# Reading the interface between a helical minibinder and a bacterial arsenate reductase-related protein

The starting design is a 68-residue minibinder that lays two helices against a mostly helical bacterial target, classed among the arsenate reductases and related proteins of the glutaredoxin family.

Target: MLRSLLMTRVSQVCHCAFCIDANALRLAQRSGGMAKVEAVATWRDSTLFSDQERAALAYAEAVSATPPVVDDALKAALRHHFSEQAITEMTSLLAFQNLSARFNAALDIPSQGLCVMPGEKHDA

Starting binder: VDDLDIDDDSDKSLEELLDENERDAEDFAKAVRKLYKKGTKKDLKNVQKAFKKAIKSQIKILIYVRRN

Computed backbone of the complex, before any changes:
Amino acid sequence: MLRSLLMTRVSQVCHCAFCIDANALRLAQRSGGMAKVEAVATWRDSTLFSDQERAALAYAEAVSATPPVVDDALKAALRHHFSEQAITEMTSLLAFQNLSARFNAALDIPSQGLCVMPGEKHDA
Amino acid sequence: VDDLDIDDDSDKSLEELLDENERDAEDFAKAVRKLYKKGTKKDLKNVQKAFKKAIKSQIKILIYVRRN
């Protein structure tokens, strides 16, 4: 669940339409709805995310920035919530999603319509 | 790219390809963790192999999307 949350945020930061679609679907499936999906981009303004999730989201954004900036306050927040092993795995997943998202965005890989908003469909 | 040996896997669904790529990315992250912990030559080779596999599964998704 945390993985899908972070991959969605990285996809948004990198502007990868395909990645947003695919990861939002996974996040919706694993979180049981669209509430977190709709709030991820503005997670600071939402009450849906735990302190652990907020630390991880901040890290996802910091790693994905150009240049990346992971300050001491953020490092401390991460260590409060995650082991060194978890941070290493999380960093590897974030780096790989940056690779994937930037690859797909650069090649204009389109959304595949995987994550469809409930109740918004019309059969014309 | 030639040394990646990409199969087209034309009988897999997009969902199967996405699941494969997620597993490959997780395996890569675990291999990196092991490399950071011990740092052996075997650990480095395992990271390289896992990364190659994850790139292959990502390219399979690209191939799928271009066909559809």

The binder's first helix runs from the target's L114 and F18, past R3, R26 and R30, to E89 and T88. Its second helix covers the target's L99, F103 and I109, and both helices touch F96. All structures and outcomes here are computational predictions, with no experiment behind them. Each round modifies the parent, meaning the best design so far.

## Round 1: L to T at position 14, L to Y at 18, A to V at 25, K to L at 37

This set scores level with the parent, which stays. In the parent binder, L14 rests on the target's Q112 and L114, L18 on F18 and A22, and A25 on F96, while K37 only grazes Q85. The variant cannot be placed reliably, so the tie says little about these positions.

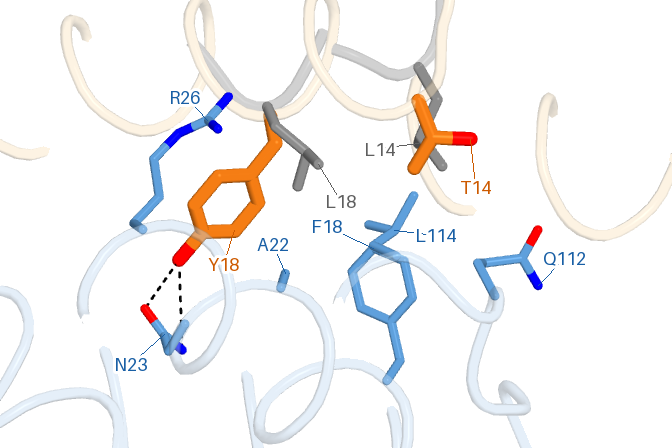
L to Y at 18 and L to T at 14 near the target's F18, A22 and L114, with old side chains gray, new ones orange and target residues blue. Only one of the repeated predictions is pictured each time, with dashes for its possible hydrogen bonds; the text goes by what most predictions agree on, which may be fewer bonds.

## Round 2: K to D at position 30, V to T at 32, I to D at 61

No gain or loss is computed, and the parent is kept. The changes put polar groups where the binder's V32 meets target S92 and its I61 meets target F18, and reverse a charge near target E89. The binding mode is uncertain, so the contacts cannot explain the tie.

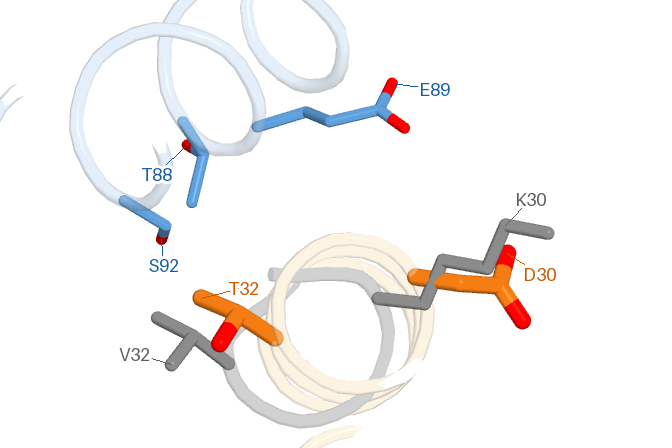
V to T at 32 and K to D at 30, with the target's T88, E89 and S92.

## Round 3: E to D at position 26, Q to Y at 58, I to F at 61, V to W at 65

The variant underperforms in silico. Three large rings enter the second helix, one replacing Q58, which hydrogen-bonds to the target's S100. The binder's salt-bridge partner for target R3 also gets shorter. Crowding is plausible, but there is no dependable pose to show it.

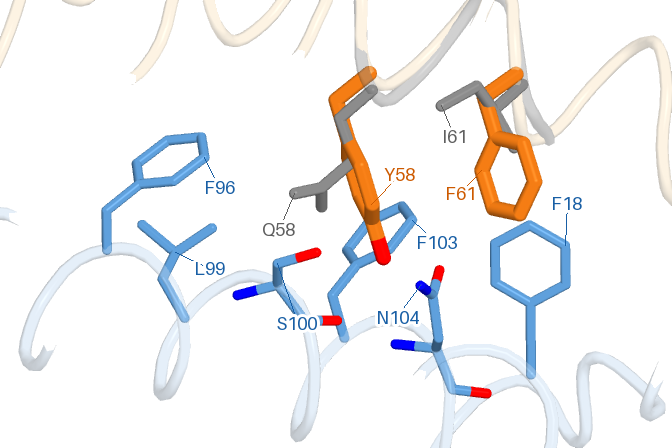
Q to Y at 58 and I to F at 61, overlaid on the parent's pose near the target's F18, S100 and F103.

## Round 4: D to G at position 3, Y to W at 64, V to H at 65

These changes are expected to enhance affinity, and all carry forward. The binder's W64 reaches target Q112, whereas the tyrosine had no steady partner. H65 keeps the valine's contacts with target I109 and P110 but gives up F18 and Q112. The binder's Q58 also gains a hydrogen bond to target N104. Since position 3 stays off the interface, the two new rings are the likelier contributors.

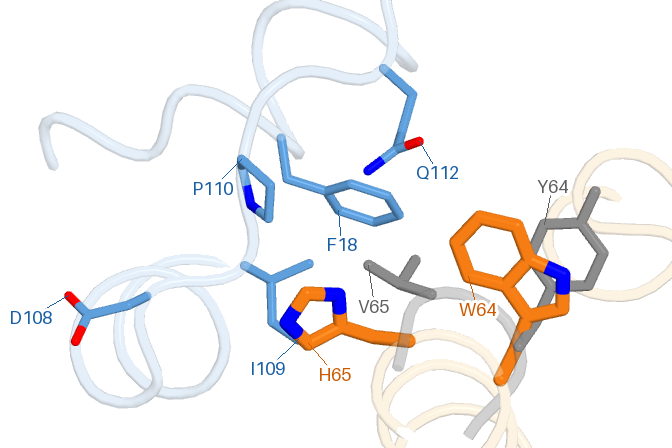
V to H at 65 and Y to W at 64 beside the target's I109, P110 and Q112.

## Round 5: A to I at position 25, A to I at 29, A to K at 54, Q to H at 58

The combination is predicted to be severely damaging. In the parent binder, A25 and A54 lie against target F96, A29 sits on E89 and L93, and Q58 hydrogen-bonds to S100 and N104. Enlarging three alanines at once may hold the helices off the surface, though no reliable pose emerges to confirm it.

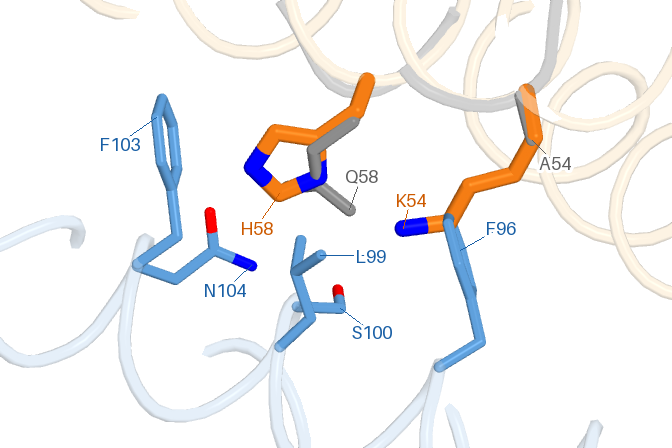
Q to H at 58 and A to K at 54, overlaid on the parent's pose near the target's F96, S100 and N104.

## Round 6: E to H at position 15, E to Q at 22, L to I at 62

This variant scores below the parent. The binder's E22 forms salt bridges with the target's R3, R26 and R30, which neutral glutamine cannot do. Isoleucine also reshapes the side chain that covers target F103 and L107. Either could matter, and the variant's placement is too uncertain to separate them.

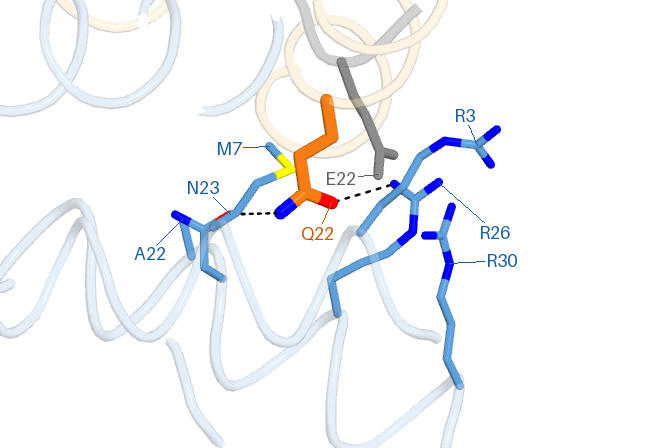
E to Q at 22 among the target's R3, R26 and R30.

## Round 7: A to K at position 29

This single change is expected to reduce affinity sharply. The alanine fits against the target's E89 and L93. Lysine might seem a natural partner for that glutamate, but the complex no longer has a convincing pose. I infer that the site lacks room for a long, charged side chain.

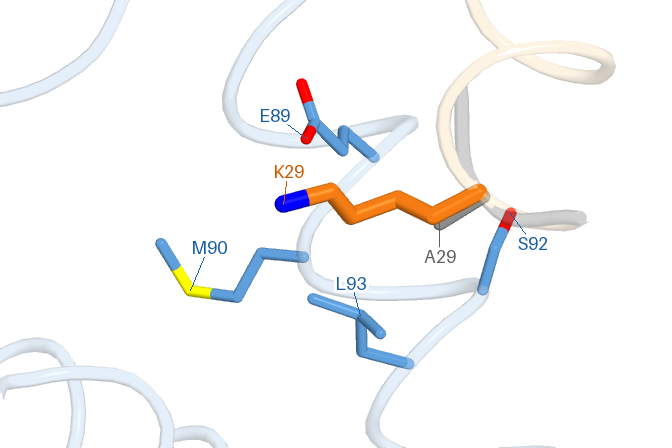
A to K at 29, overlaid on the parent's pose near the target's E89 and L93.

## Round 8: E to L at position 15

Leucine is computed to be favorable and joins the parent. The glutamate had no lasting contact, while leucine brushes the target's L25 and L114. The contact is light, so the benefit may come partly from removing a charge beside a hydrophobic patch.

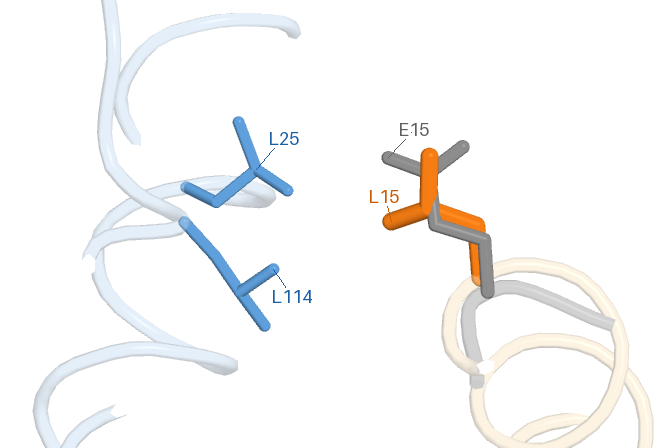
E to L at 15, with the target's L25 and L114.

## Round 9: L to E at position 15, E to D at 22, E to T at 26

Together these underperform the parent in silico. Position 15 gives back the previous round's contacts. The binder's shorter D22 still pairs with target R26 and R30 but loses R3, and its T26 offers R3 only a hydrogen bond. That arginine thus loses both salt bridges, although the reversal at 15 could account for the drop by itself.

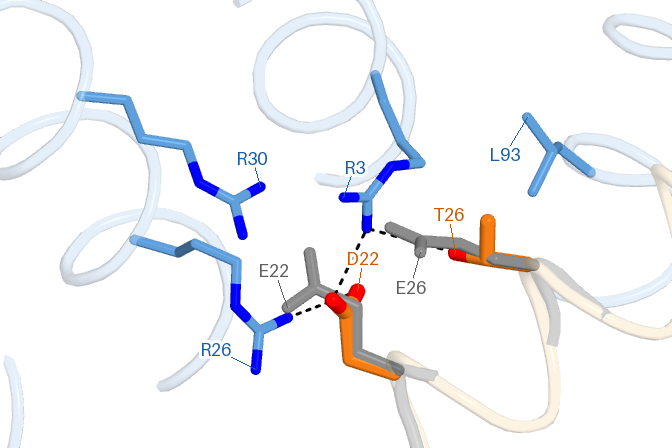
E to D at 22 and E to T at 26, with the target's R3, R26 and R30.

## Round 10: N to H at position 21

Histidine is predicted to be advantageous and is kept. Asparagine only skimmed the target's F96, whereas the flat imidazole ring settles against it. The binder's I59 also picks up target F103. Fuller coverage of these aromatic residues probably explains the gain.

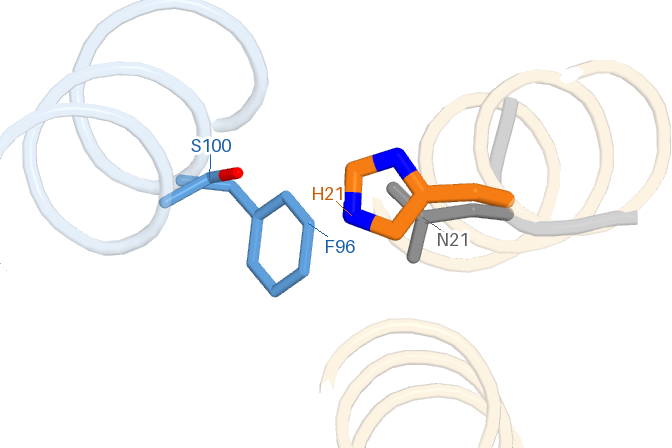
N to H at 21 beside the target's F96 and S100.

## Round 11: E to D at position 20, E to D at 26, K to R at 30, Y to D at 36

The variant outperforms the parent in silico by a wide margin and replaces it. The binder's D26 keeps the salt bridge to target R3, and its E22 adds packing and a backbone hydrogen bond to that arginine. D36 gives up the tyrosine's contacts with target E84 and hydrogen-bonds to T88.

The binder's D20 makes no steady contact, and its R30, like the lysine, hardly reaches target E89. A closer fit around R3 is a reasonable reading, but no single change can take the credit.

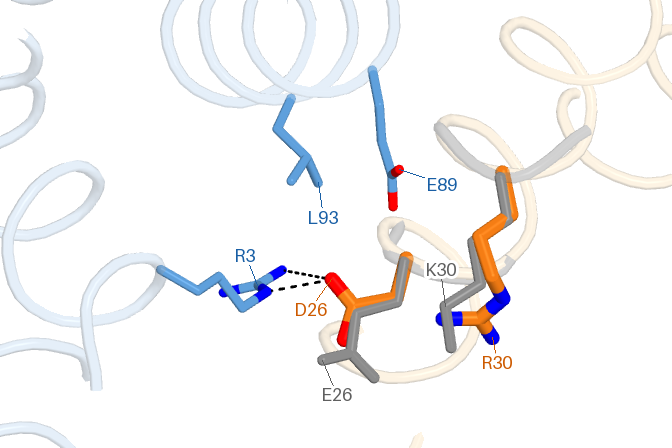
E to D at 26 and K to R at 30, with the target's R3, E89 and L93.

## Round 12: R to N at position 33

Asparagine is computed to be unfavorable. The arginine lies along the target's Q85 and E89 and forms a salt bridge with E89, while its replacement only hydrogen-bonds to the backbone of Q85. The binder's F28, A29 and V32 lose contacts too, suggesting that the arginine holds this stretch of helix down.

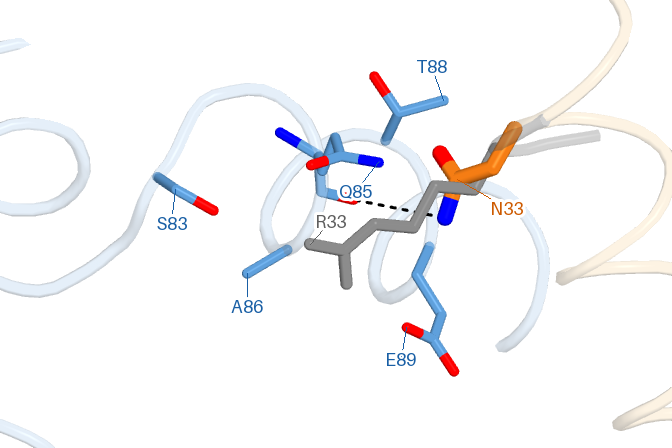
R to N at 33, with the target's Q85 and E89.

## Round 13: D to Y at position 19, E to M at 22, D to P at 26, H to N at 65

A large loss of affinity is predicted. The binder's M22 and P26 still touch the target, but their positions lose every salt bridge to its R3, R26 and R30, and the binder's own R30 ends up near target R3. Proline may also distort the helix. The binder's N65 loses target P110, and Y19 adds only glancing contact. Leaving the arginines without these acidic partners is probably a major cost.

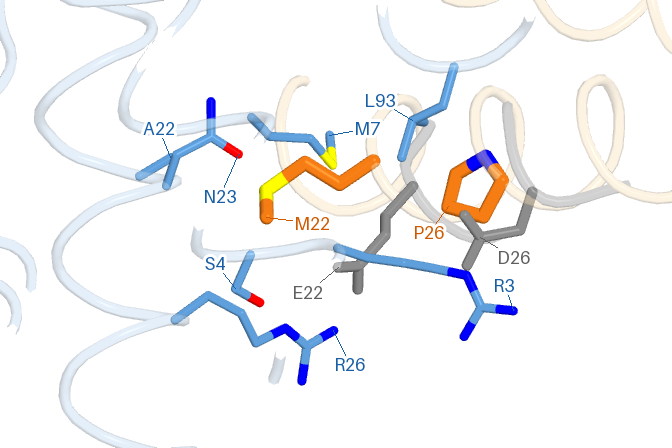
E to M at 22 and D to P at 26, with the target's R3, R26 and L93.

## Round 14: Q to E at position 48

The change is predicted to be tolerated but brings no gain, so the parent stands. Neither side chain has a steady contact with the target, which fits the neutral result.

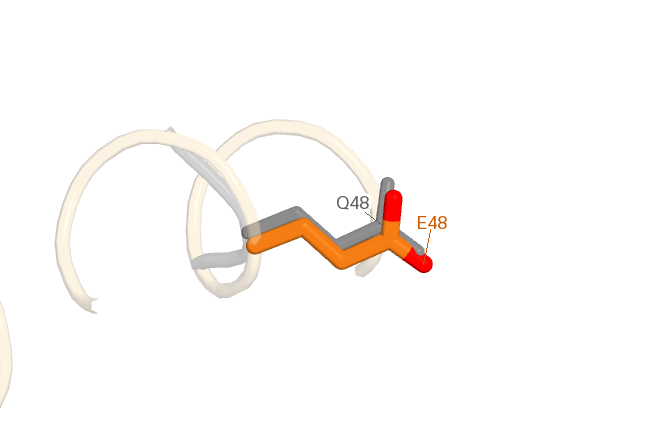
Q to E at 48, with no target residue close enough to draw.

## Round 15: D to E at position 20, H to F at 21, K to N at 38, H to V at 65

This set is expected to reduce affinity. The binder's F21 still meets target F96, its V65 trades target P110 for F18, and positions 20 and 38 stay off the interface. The first helix loses contacts with target L114 and R26, though the binder's D19 gains a salt bridge to R26. The histidines may suit their sites better, but neither is tested alone here.

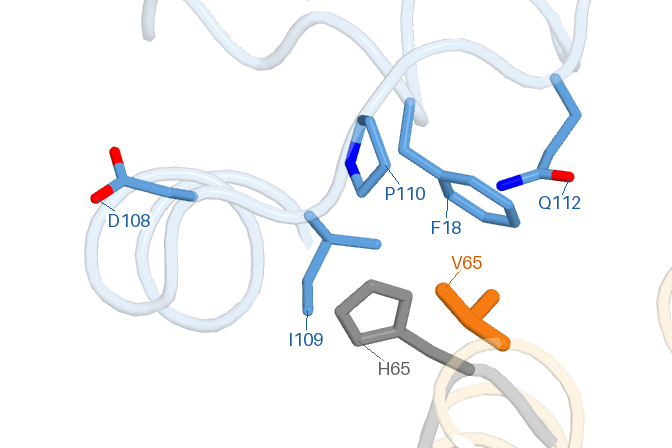
H to V at 65, with the target's F18, I109 and P110.

## Round 16: L to F at position 18

Phenylalanine scores below leucine. The ring keeps the contacts with target F18 and A22 and adds N23. However, the binder loses its backbone hydrogen bond to target R26, along with the packing of E22 on R26 and of I55 on L99. Despite gains at the binder's L15 and D19, the extra bulk seems to shift the fit unfavorably.

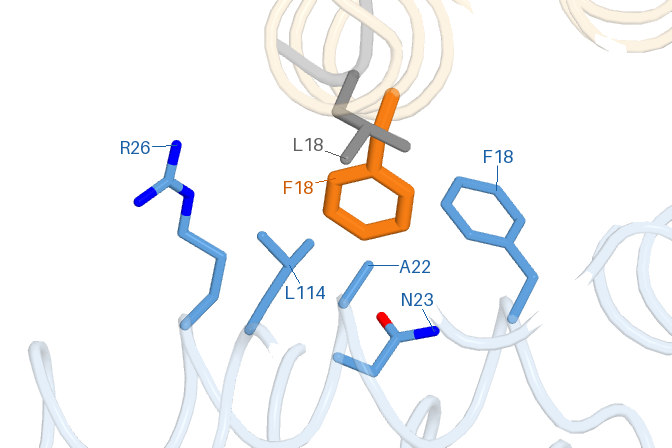
L to F at 18, with the target's F18, A22 and N23.

## Round 17: D to E at position 7

The score is essentially unchanged, and the parent is retained. This binder loop position has no consistent contact with the target, whichever acid occupies it.

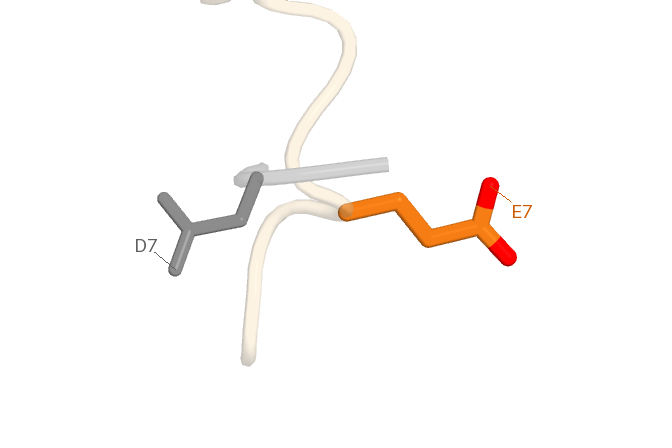
D to E at 7, with the parent overlaid on the new pose and no target residue close enough to draw.

## Round 18: L to I at position 18

Isoleucine is predicted to be tolerated, without displacing the parent. It preserves the packing on target F18 and A22. As with phenylalanine, the backbone hydrogen bond to target R26 disappears and the binder's D19 pairs with that arginine. The lost bond alone is therefore unlikely to explain round 16, and side-chain size looks more relevant.

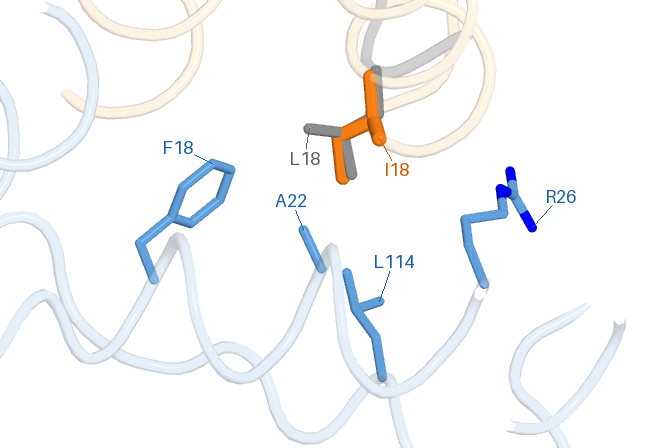
L to I at 18, with the target's F18, A22 and R26.

## The resulting design and what the target asks of a binder

The best design is the round 11 variant, which also carries the changes from rounds 4, 8 and 10. It scores far above the start and has a confidently predicted interface.

Final binder: VDGLDIDDDSDKSLLELLDDHERDADDFARAVRKLDKKGTKKDLKNVQKAFKKAIKSQIKILIWHRRN

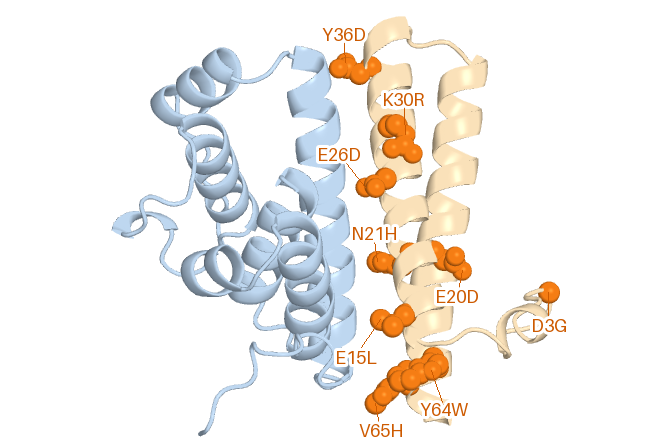
The final complex, with the target pale blue, the binder pale orange and side chains that differ from the start as orange spheres.

The predictions favor close coverage of the target's hydrophobic surface. Its F96 is surrounded by the binder's H21, A25, F28, F51 and A54, and its L99 and F103 are covered by I55, I59 and L62. Near target F18 and L114, they favor leucine at binder position 15 and leucine or isoleucine at 18. The binder's W64 and H65 suit the target loop from I109 to Q112, although they were introduced together.

For polar contacts, the models favor acids at binder positions 22 and 26 facing the target's arginines, and arginine at 33 facing target E89. The best design also keeps Q58 against target S100 and N104, and has D36 against T88.

The clearest things to avoid are lysine in place of the binder's small A29, phenylalanine at 18 and asparagine at 33. Grouped changes also argue against removing the acids or enlarging the interface alanines together. Conservative swaps at binder positions 7 and 48, off the interface, are predicted to make little difference.